Reading a Minibinder Interface on a Plant VASt Domain

The target is a VASt domain-containing protein from commelinids, a large group of flowering plants; the sequence shown may be one domain of it. The binder is an 86-residue helical minibinder.

Target sequence: MIFQNTFPGTPENFFTVILGDDAMFFQQYRNTRKDTDLKLSKWHVSDEYGGNVREVTFRSLCHSPLCPPDTAVTELQHASFSNDKRNLIYETKQQAHDVPFGSYFEIHCRWSLRTTSSSTCQVDVKIGKFNSYQVFL
Starting design: DGSEISEFFFALFAFADSVTRLLMLSAADDEDDEEEEERIEELASRFERFLKSGDISSLFSFLSFIFDFFDDDDGSRFTLRFEEEQ

In silico complex, binder last:
């Protein structure tokens, strides 16, 4: 768990501003970080995950002498609202393809946003590094 | 106002994205787990400082810290001064 606190705004506000197909957030954000070649698919329904998924690709700067100047990054995003829209689970899996050992791990992130009032929500964020050879199987 | 809500979500996303980048680079480099944890704690501490103040200058300060933290600044980020009326 890297963040747990009450936050201004609702889960629907977060989705509309940050994640929605009409939001310009990712274009603006990635440009601010000097990432390039951003491509986002539209959100589409996934039978596998039971919610909406979106694919994202871009190039990110590597700030390491052990890496090339930048790397291709792929991110699979998954978002699922509760029926009443009061709860949002947002999950991502990122992989950097041109860093050393990049094919052997993924970075997983999970956001849990739960409405606490008409204008606030509880936000929990977890981020972890996972090997491609999941030990659980 | 809705614009303030957007600024808070922007900062939260920037924090989460920065931790993601740190983990990605740490896995590629020889950094040990203690160095990784210290760098994450530094980001978290600075993000909490932004949350307590919550204004636009604090957002800019947090974003500037993030760029400097990853050593991807072109060295000119502090040359952008506010030219307040003199």
């Amino acid at each position: 768990m890297i963040f747990q606190n009450t936050f201004p705004g609702t889960p629907e506000n977060f989705f509309t501003v940050i994640l929605g197909d009409d939001a310009m957030f990712f274009q603006q954000y990635r440009n601010t970080r000097k990432d390039t070649d951003l491509k986002l698919s539209k959100w589409h329904v996934s039978d596998e995950y039971g919610g909406n998924v979106r694919e994202v690709t871009f190039r990110s700067l590597c700030h390491s002498p052990l890496c090339p100047p930048d790397t291709a990054v792929t991110e699979l995003q998954h978002a699922s609202f509760s029926n009443d829209k009061r709860n949002l689970i947002y999950e991502t899996k990122q992989q950097a393809h041109d860093v050393p050992f990049g094919s052997y791990f993924e970075i997983h992130c999970r956001w849990s946003l739960r409405t606490t009032s008409s204008s606030t929500c509880q936000v929990d964020v977890k981020i972890g590094k996972f090997n491609s050879y999941q030990v659980f199987l | 106002d809705g614009s303030e809500i957007s600024e808070f979500f922007f900062a939260l996303f920037a924090f989460a994205d920065s931790v993601t980048r740190l983990l990605m680079l740490s896995a590629a480099d020889d950094e040990d787990d203690e160095e990784e944890e210290e760098r994450i704690e530094e980001l978290a501490s600075r993000f909490e400082r932004f949350l307590k103040s919550g204004d636009i200058s604090s957002l800019f300060s947090f974003l500037s810290f993030i760029f400097d933290f990853f050593d991807d600044d072109d060295g000119s980020r502090f040359t952008l001064r506010f030219e307040e009326e003199q």

The site on the target is largely greasy and aromatic. Strand residues Phe3, Phe7, Trp111, Val123 and Ile127 lie alongside helix residues Phe14, Ile18, Phe25, Phe26 and Tyr29. Arg30 and Arg33 add positive charge at one side, and His63, Val99 and Pro100 sit in loops. The binder's first helix makes most of the contacts, with helices 2 and 3 adding a few. No binding measurement supports what follows: structures and outcomes alike are computed, and whether any design really binds is unknown. Each candidate is compared with the template, the best design so far.

1. The first candidate carries four replacements: arginine 21 to glutamate, alanine 28 to leucine and aspartate 29 to glutamate in helix 1, and isoleucine 66 to serine in helix 3. The modelled interface deteriorates, so the template stays as it is. Arg21 lies near the target's like-charged Arg30 and Arg33, but it also forms a salt bridge with the target's Asp35 and a hydrogen bond to Ser60. Glu21 has only a hydrogen bond to the target's His63. Leu28 adds Val99 to the existing contact with Pro100, while Glu29 trades a hydrogen bond to Ser64 for packing on Leu66. Residue 66 makes only slight contact with the target's Arg33 in either form. Losing the Asp35 pairing may hurt, since glutamate carries the same charge as aspartate, but the four replacements cannot be separated.

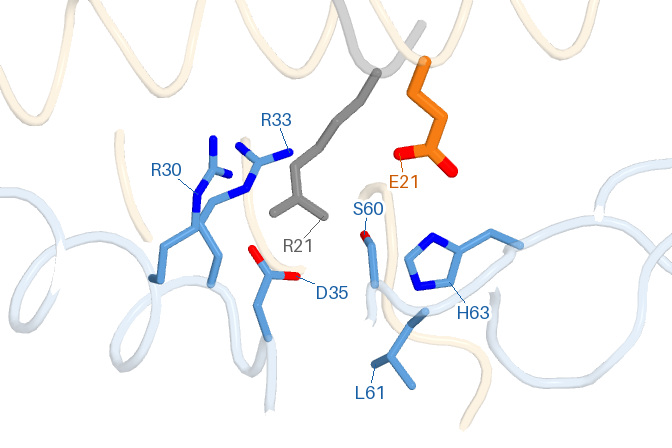
Arginine 21 to glutamate, with the old side chain in gray, the new one in orange and target residues, including Arg30, Arg33, Asp35 and His63, in blue. Each close-up shows one of several predicted models, with close polar atoms joined by dashes; the description keeps to bonds found in a majority of the models.

2. The next candidate combines leucine 12 to phenylalanine and methionine 24 to alanine, both in helix 1. The modelled interface deteriorates again, and neither replacement is kept. Phe12 still packs on the target's Phe7, Trp111 and Val123 and gains Val125, but loses Phe3. At position 24, methionine lies against the target's Gln94, Ala96 and Ile107, whereas alanine touches only Phe105. A likely reason is that alanine's short side chain covers less of this surface, although the change at position 12 may contribute.

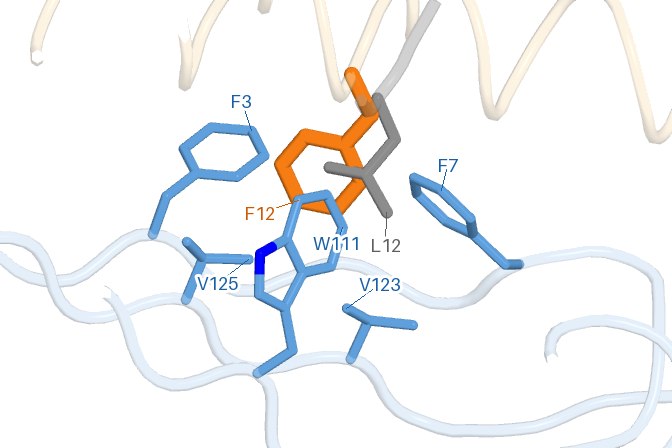
Leucine 12 to phenylalanine, shown with the target's Phe3, Phe7, Trp111, Val123 and Val125.

3. Here valine 19 to asparagine, in helix 1, is paired with aspartate 72 to serine, in a loop. The modelled interface is about as good as before, and the template is retained. Val19 packs on the target's Ile127; Asn19 rests on Ile2 instead. Asp72 hydrogen bonds to the target's His63, and Ser72 has no steady partner. Each position has only one target contact at stake, which may be why the pair makes so little difference.

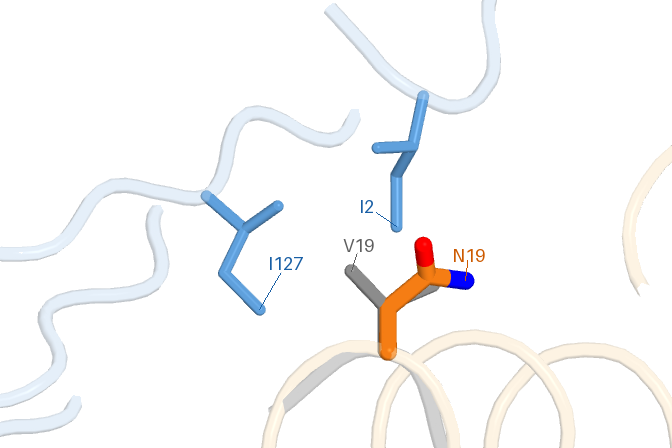
Valine 19 to asparagine, shown with the target's Ile2 and Ile127.

4. This candidate has phenylalanine 8 to asparagine in helix 1 and phenylalanine 70 to tyrosine in helix 3. There is no clear change in the modelled interface, and the template does not move. Asn8 touches the same target residues as Phe8, namely Phe7 and Pro8. Phe70 packs on the target's His63, while Tyr70 meets it through a backbone hydrogen bond. Keeping the same neighbors may explain the even result, though asparagine is the smaller and more polar side chain.

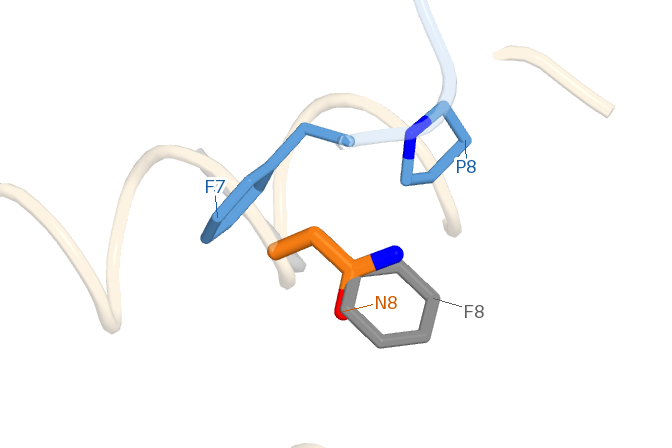
Phenylalanine 8 to asparagine, shown with the target's Phe7 and Pro8.

5. Four replacements come together: serine 6 to lysine, arginine 21 to glutamate and alanine 27 to glycine in helix 1, and phenylalanine 70 to glutamate in helix 3. The modelled interface deteriorates, and the template stands. Lys6 packs on the target's Val17, which Ser6 hardly reaches. Glu21 now forms a salt bridge with the target's Arg33, in place of the old links to Asp35 and Ser60. Gly27 loses Ala27's contact with Phe105, and Glu70 loses Phe70's packing on His63. The new opposite-charge pair may simply not repay the packing lost elsewhere, but no single replacement can be blamed.

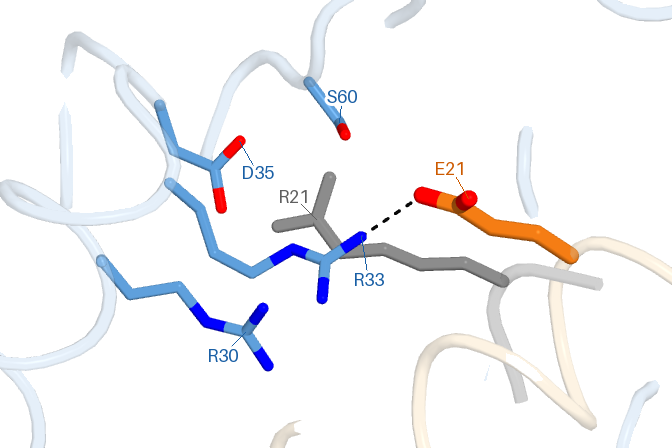
Arginine 21 to glutamate, shown with the target's Arg30, Arg33, Asp35 and Ser60.

6. Two neighbors in helix 1 change: aspartate 17 to serine and serine 18 to glutamine. The modelled interface holds level, and the template is unchanged. Asp17 hydrogen bonds to the target's Tyr29 and forms salt bridges with Arg30 and Arg33; uncharged Ser17 keeps only packing on Tyr29. Gln18 preserves Ser18's hydrogen bond to Arg33. Arg21 also picks up a hydrogen bond to the backbone of the target's Leu61, which may offset part of the loss.

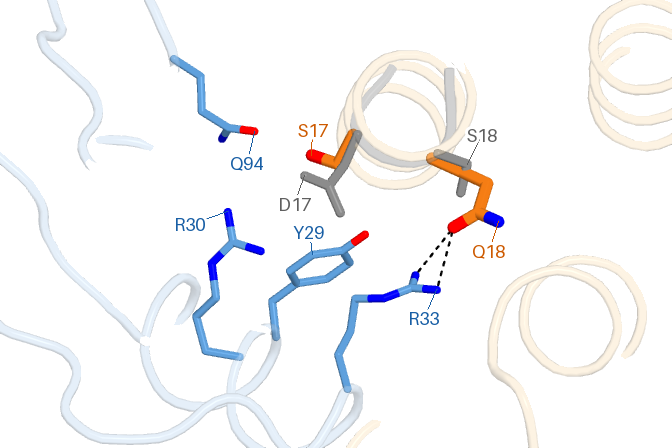
Aspartate 17 to serine and serine 18 to glutamine, shown with the target's Tyr29, Arg30, Arg33 and Gln94.

7. In this candidate, phenylalanine 15 to asparagine joins aspartate 17 to phenylalanine, both in helix 1. The modelled interface deteriorates severely, and the template remains. In the template, Phe15 packs on the target's Phe3, and Asp17 engages Tyr29, Arg30 and Arg33. With both replaced, the prediction no longer settles on a trustworthy placement, so there are no new contacts to interpret. Polar asparagine is a poor substitute for a greasy aromatic ring, and phenylalanine cannot pair with arginine's charge as aspartate does; either could matter.

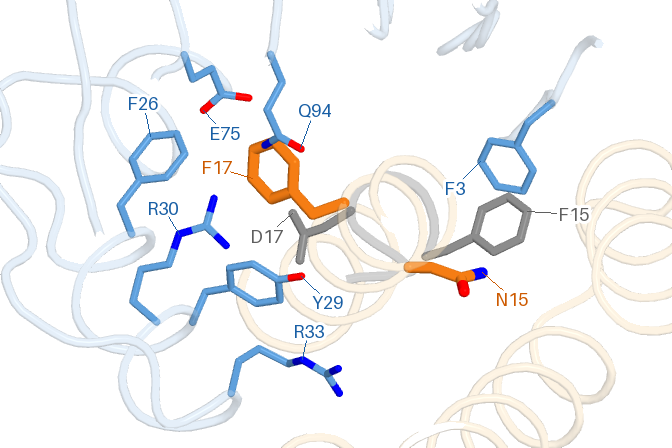
Phenylalanine 15 to asparagine and aspartate 17 to phenylalanine, shown with target residues including Phe3, Tyr29, Arg30 and Arg33.

8. The replacements are alanine 16 to valine in helix 1, phenylalanine 67 to aspartate in helix 3, and phenylalanine 78 to tyrosine and glutamate 83 to leucine in helix 4. The modelled interface improves, and all four enter the template. Ala16 packs on the target's Trp111; Val16 reaches Trp111, Val125 and Ile127. Asp67 gives up Phe67's packing on Thr32 and Arg33. Tyr78 only grazes Lys34, and residue 83 has no steady target contact before or after. Valine's larger greasy side chain is a plausible contributor, but the gain belongs to the set.

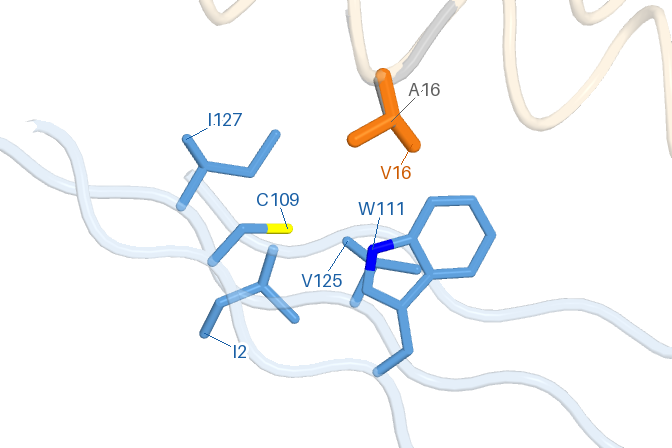
Alanine 16 to valine, shown with the target's Ile2, Cys109, Trp111, Val125 and Ile127.

9. Next come isoleucine 5 to tyrosine, phenylalanine 13 to leucine and alanine 14 to phenylalanine in helix 1, with leucine 51 to isoleucine in helix 2. The modelled interface stays much the same, and the template is kept. Tyr5 packs on the target's Pro8, Asn13 and Val17 and hydrogen bonds to the backbone of Phe14. Leu13 keeps all of Phe13's partners: Phe25, Phe26, Tyr29 and Trp111. Phe14 adds Arg33 to Tyr29, while Ile51 keeps Phe7 but loses Phe3. Gains and losses may roughly cancel, as Leu12 and Phe15 also give up contacts.

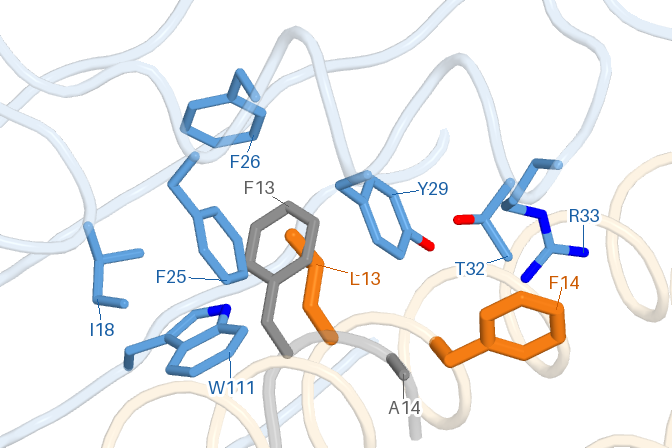
Phenylalanine 13 to leucine and alanine 14 to phenylalanine, shown with target residues including Phe25, Phe26, Tyr29, Arg33 and Trp111.

10. Phenylalanine 9 to tyrosine, in helix 1, is tried with glutamate 84 to isoleucine, in helix 4. The modelled interface improves, and both replacements join the template. Phe9 packs on the target's Phe7, Phe14 and Ile18; Tyr9 keeps these and adds Trp111 and Val123. Residue 84 has no steady target contact in either form. Tyrosine keeps the aromatic ring that suits these greasy neighbors, so position 9 is the likelier source of the gain, though isoleucine 84 is not ruled out.

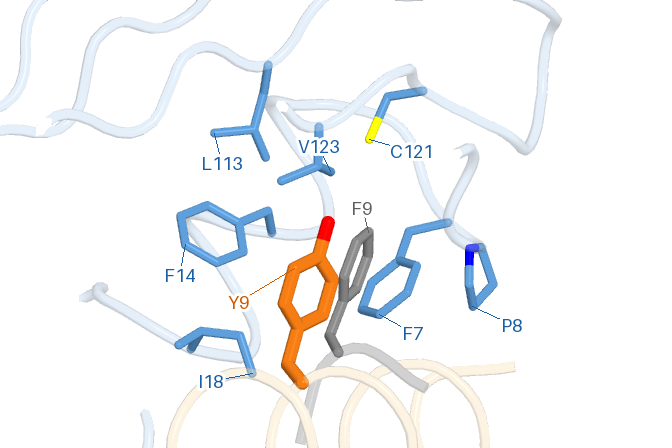
Phenylalanine 9 to tyrosine, shown with target residues including Phe7, Phe14, Ile18 and Val123.

11. Glutamate 4 to tyrosine, phenylalanine 10 to tryptophan and arginine 21 to asparagine in helix 1 are combined with threonine 79 to tyrosine in helix 4. The modelled interface neither gains nor loses clearly, and the template persists. Trp10 keeps the target's Phe25, Tyr29 and Thr32 and adds Gln28. Tyr4 loses Glu4's packing on Pro8, and Asn21 loses Arg21's hydrogen bond to His63. Residue 79 makes only slight contact in either form. The wider reach of tryptophan may be offset by these losses and by Tyr9 leaving Trp111 and Val123.

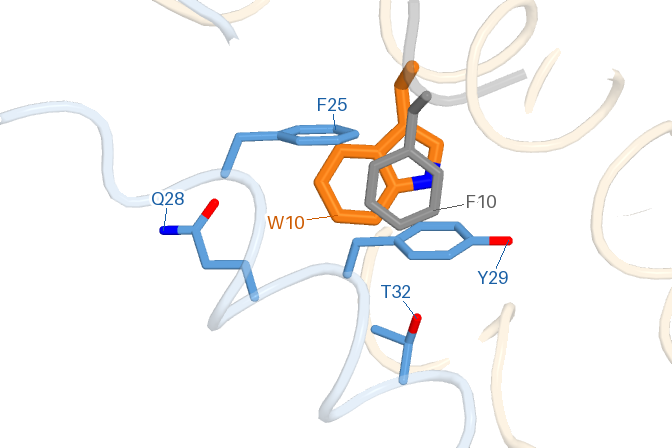
Phenylalanine 10 to tryptophan, shown with the target's Phe25, Gln28, Tyr29 and Thr32.

12. The set here is aspartate 17 to glycine, arginine 21 to glutamate and leucine 23 to isoleucine in helix 1, plus tyrosine 78 to phenylalanine in helix 4. The modelled interface is essentially unaltered, and the template carries on. Gly17 loses the hydrogen bond to the target's Tyr29 and the salt bridge with Arg30. Glu21 exchanges His63 for a salt bridge with Arg33. Ile23 still packs on Ile107 and Ile127 and adds Lys129, while Phe78 packs on Thr32 and Arg33. One negative charge near the arginines goes as another arrives, which may help balance the result.

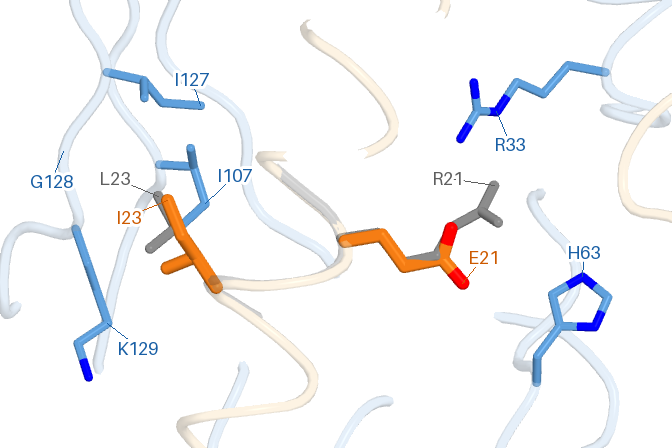
Arginine 21 to glutamate and leucine 23 to isoleucine, shown with target residues including Arg33, His63, Ile107 and Ile127.

13. Phenylalanine 15 to asparagine returns, now with glutamate 85 to arginine in helix 4. The modelled interface deteriorates severely, and the template is untouched. Phe15 packs on the target's Ile2 in this template, while Glu85 has no steady target contact. Once more the predicted placement is too uncertain to read. Asparagine 15 is common to both candidates that fail this way, so exchanging a greasy ring for a polar side chain is the leading suspect, but one lost contact does not explain so large a drop.

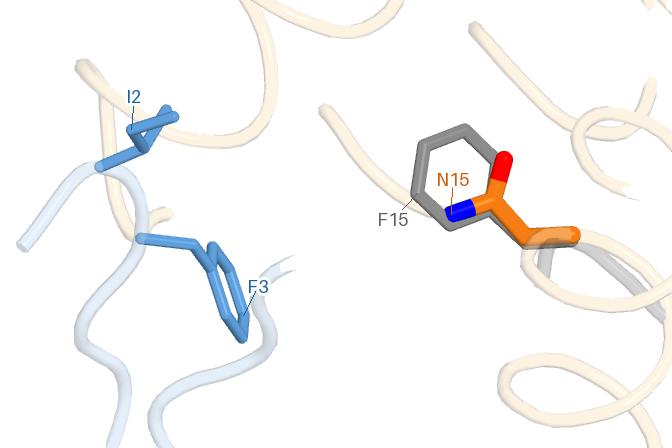
Phenylalanine 15 to asparagine, shown with the target's Ile2 and Phe3.

14. This candidate brings phenylalanine 8 to valine, phenylalanine 15 to valine and methionine 24 to glutamine in helix 1, and phenylalanine 47 to tyrosine in helix 2. The modelled interface deteriorates severely, and the template holds. Val8 still packs on the target's Phe7 and Pro8. Val15 moves from Ile2 to Phe3, and Tyr47 from Phe3 to Phe7. Gln24 gains a hydrogen bond to Gln94 while keeping Ala96, Phe105 and Ile107. Valine is smaller than phenylalanine and offers less greasy surface, but the contacts are largely preserved and do not account for the size of the loss.

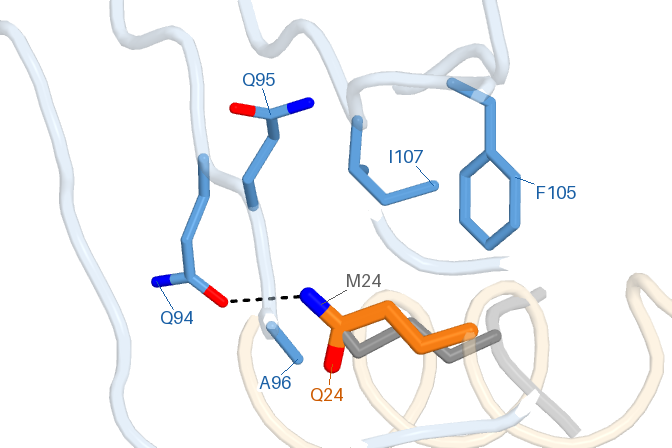
Methionine 24 to glutamine, shown with target residues including Gln94, Ala96, Phe105 and Ile107.

15. Glycine 2 to glutamate and alanine 28 to leucine in helix 1 accompany phenylalanine 82 to leucine in helix 4 and glutamine 86 to asparagine in the final loop. The modelled interface improves, and the template takes on all four. Glu2 packs on the target's Val17, which Gly2 hardly meets. Leu28 packs on Val99 and Pro100, where Ala28 makes only slight contact with Pro100. Residues 82 and 86 have no steady target contact in either form. Leucine's larger greasy side chain may help here, yet the same replacement also sits in the weaker first candidate, so its effect is not isolated.

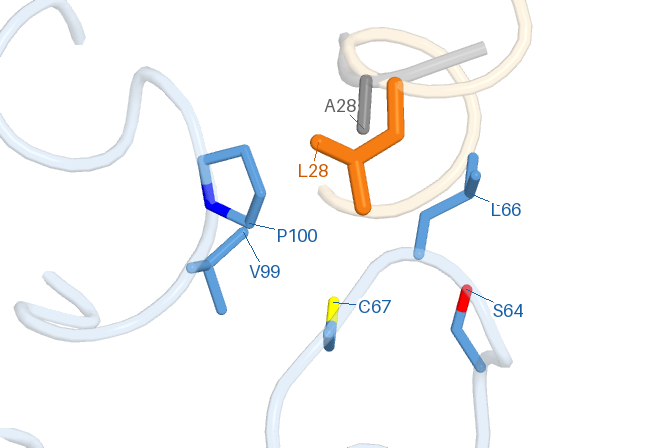
Alanine 28 to leucine, shown with target residues including Leu66, Val99 and Pro100.

16. Phenylalanine 8 to isoleucine and phenylalanine 10 to glutamate are made together in helix 1. The modelled interface deteriorates, and neither replacement is adopted. Ile8 keeps the target's Phe7 and Pro8. Glu10 still packs on Phe25 and Tyr29 but loses Thr32, and Ile5 loses Asn13. A charged side chain probably suits the aromatic surroundings of position 10 less well than phenylalanine does, though the change at position 8 may share the blame.

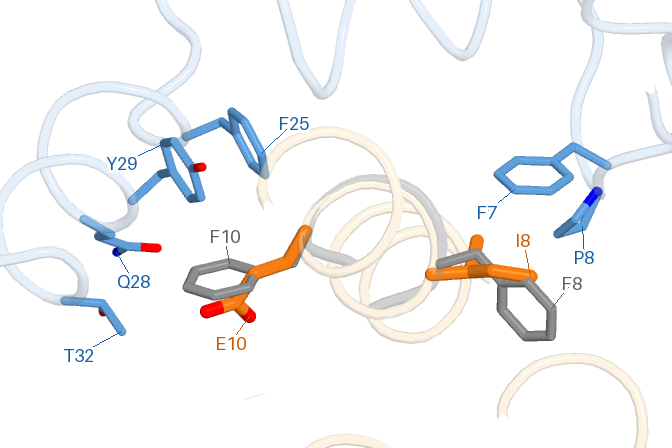
Phenylalanine 8 to isoleucine and phenylalanine 10 to glutamate, shown with target residues including Phe7, Pro8, Phe25, Tyr29 and Thr32.

The best design overall is the template formed at candidate 15, carrying the replacements from candidates 8, 10 and 15. Its modelled interface is far better than that of the starting design.

Final design: DESEISEFYFALFAFVDSVTRLLMLSALDDEDDEEEEERIEELASRFERFLKSGDISSLFSFLSFIDDFFDDDDGSRYTLRLLIEN

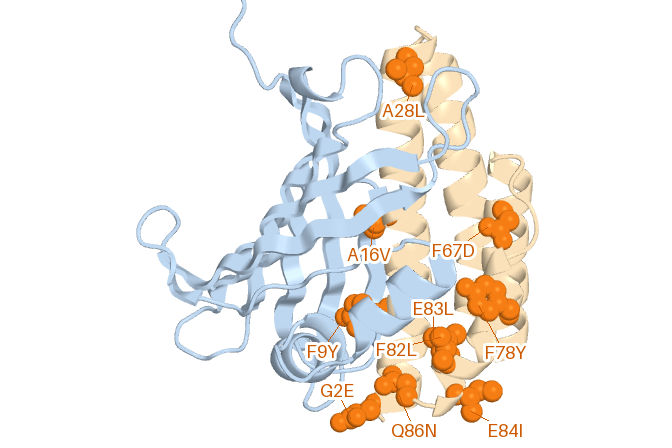
The whole final complex, with the target in pale blue, the binder in pale orange and the side chains that differ from the start as orange spheres.

What this target wants, as far as the predictions favor anything, is a first helix with a continuous greasy face. Tyr9, Leu12, Phe13 and Val16 meet the central aromatic surface around Phe7, Phe25 and Trp111. Position 9 favors an aromatic side chain, and position 13 accepts leucine as well as phenylalanine. Position 10 takes phenylalanine or tryptophan, while glutamate appears in a weaker pair. Further along, Leu23 and Met24 cover Ile107 and its neighbors; isoleucine is tolerated at 23, and both candidates that replace Met24 do worse, though never alone. Leu28 fits beside Val99 and Pro100, with mixed evidence across its two trials.

Position 15 calls for the most caution: every candidate that replaces its phenylalanine falls sharply, always with other changes present. Position 8 is less clear, since asparagine is tolerated in one pair while valine and isoleucine appear in weaker sets.

Near Arg30 and Arg33, negative charge makes sensible salt bridges, as Asp17 and Asp67 do in the final model. Yet serine and glycine at 17 leave the outcome level, and glutamate at 21 never brings a gain. The predictions therefore favor securing the greasy face first, treating charge pairs as secondary, and avoiding polar or shortened side chains where the helix meets the target's aromatic core.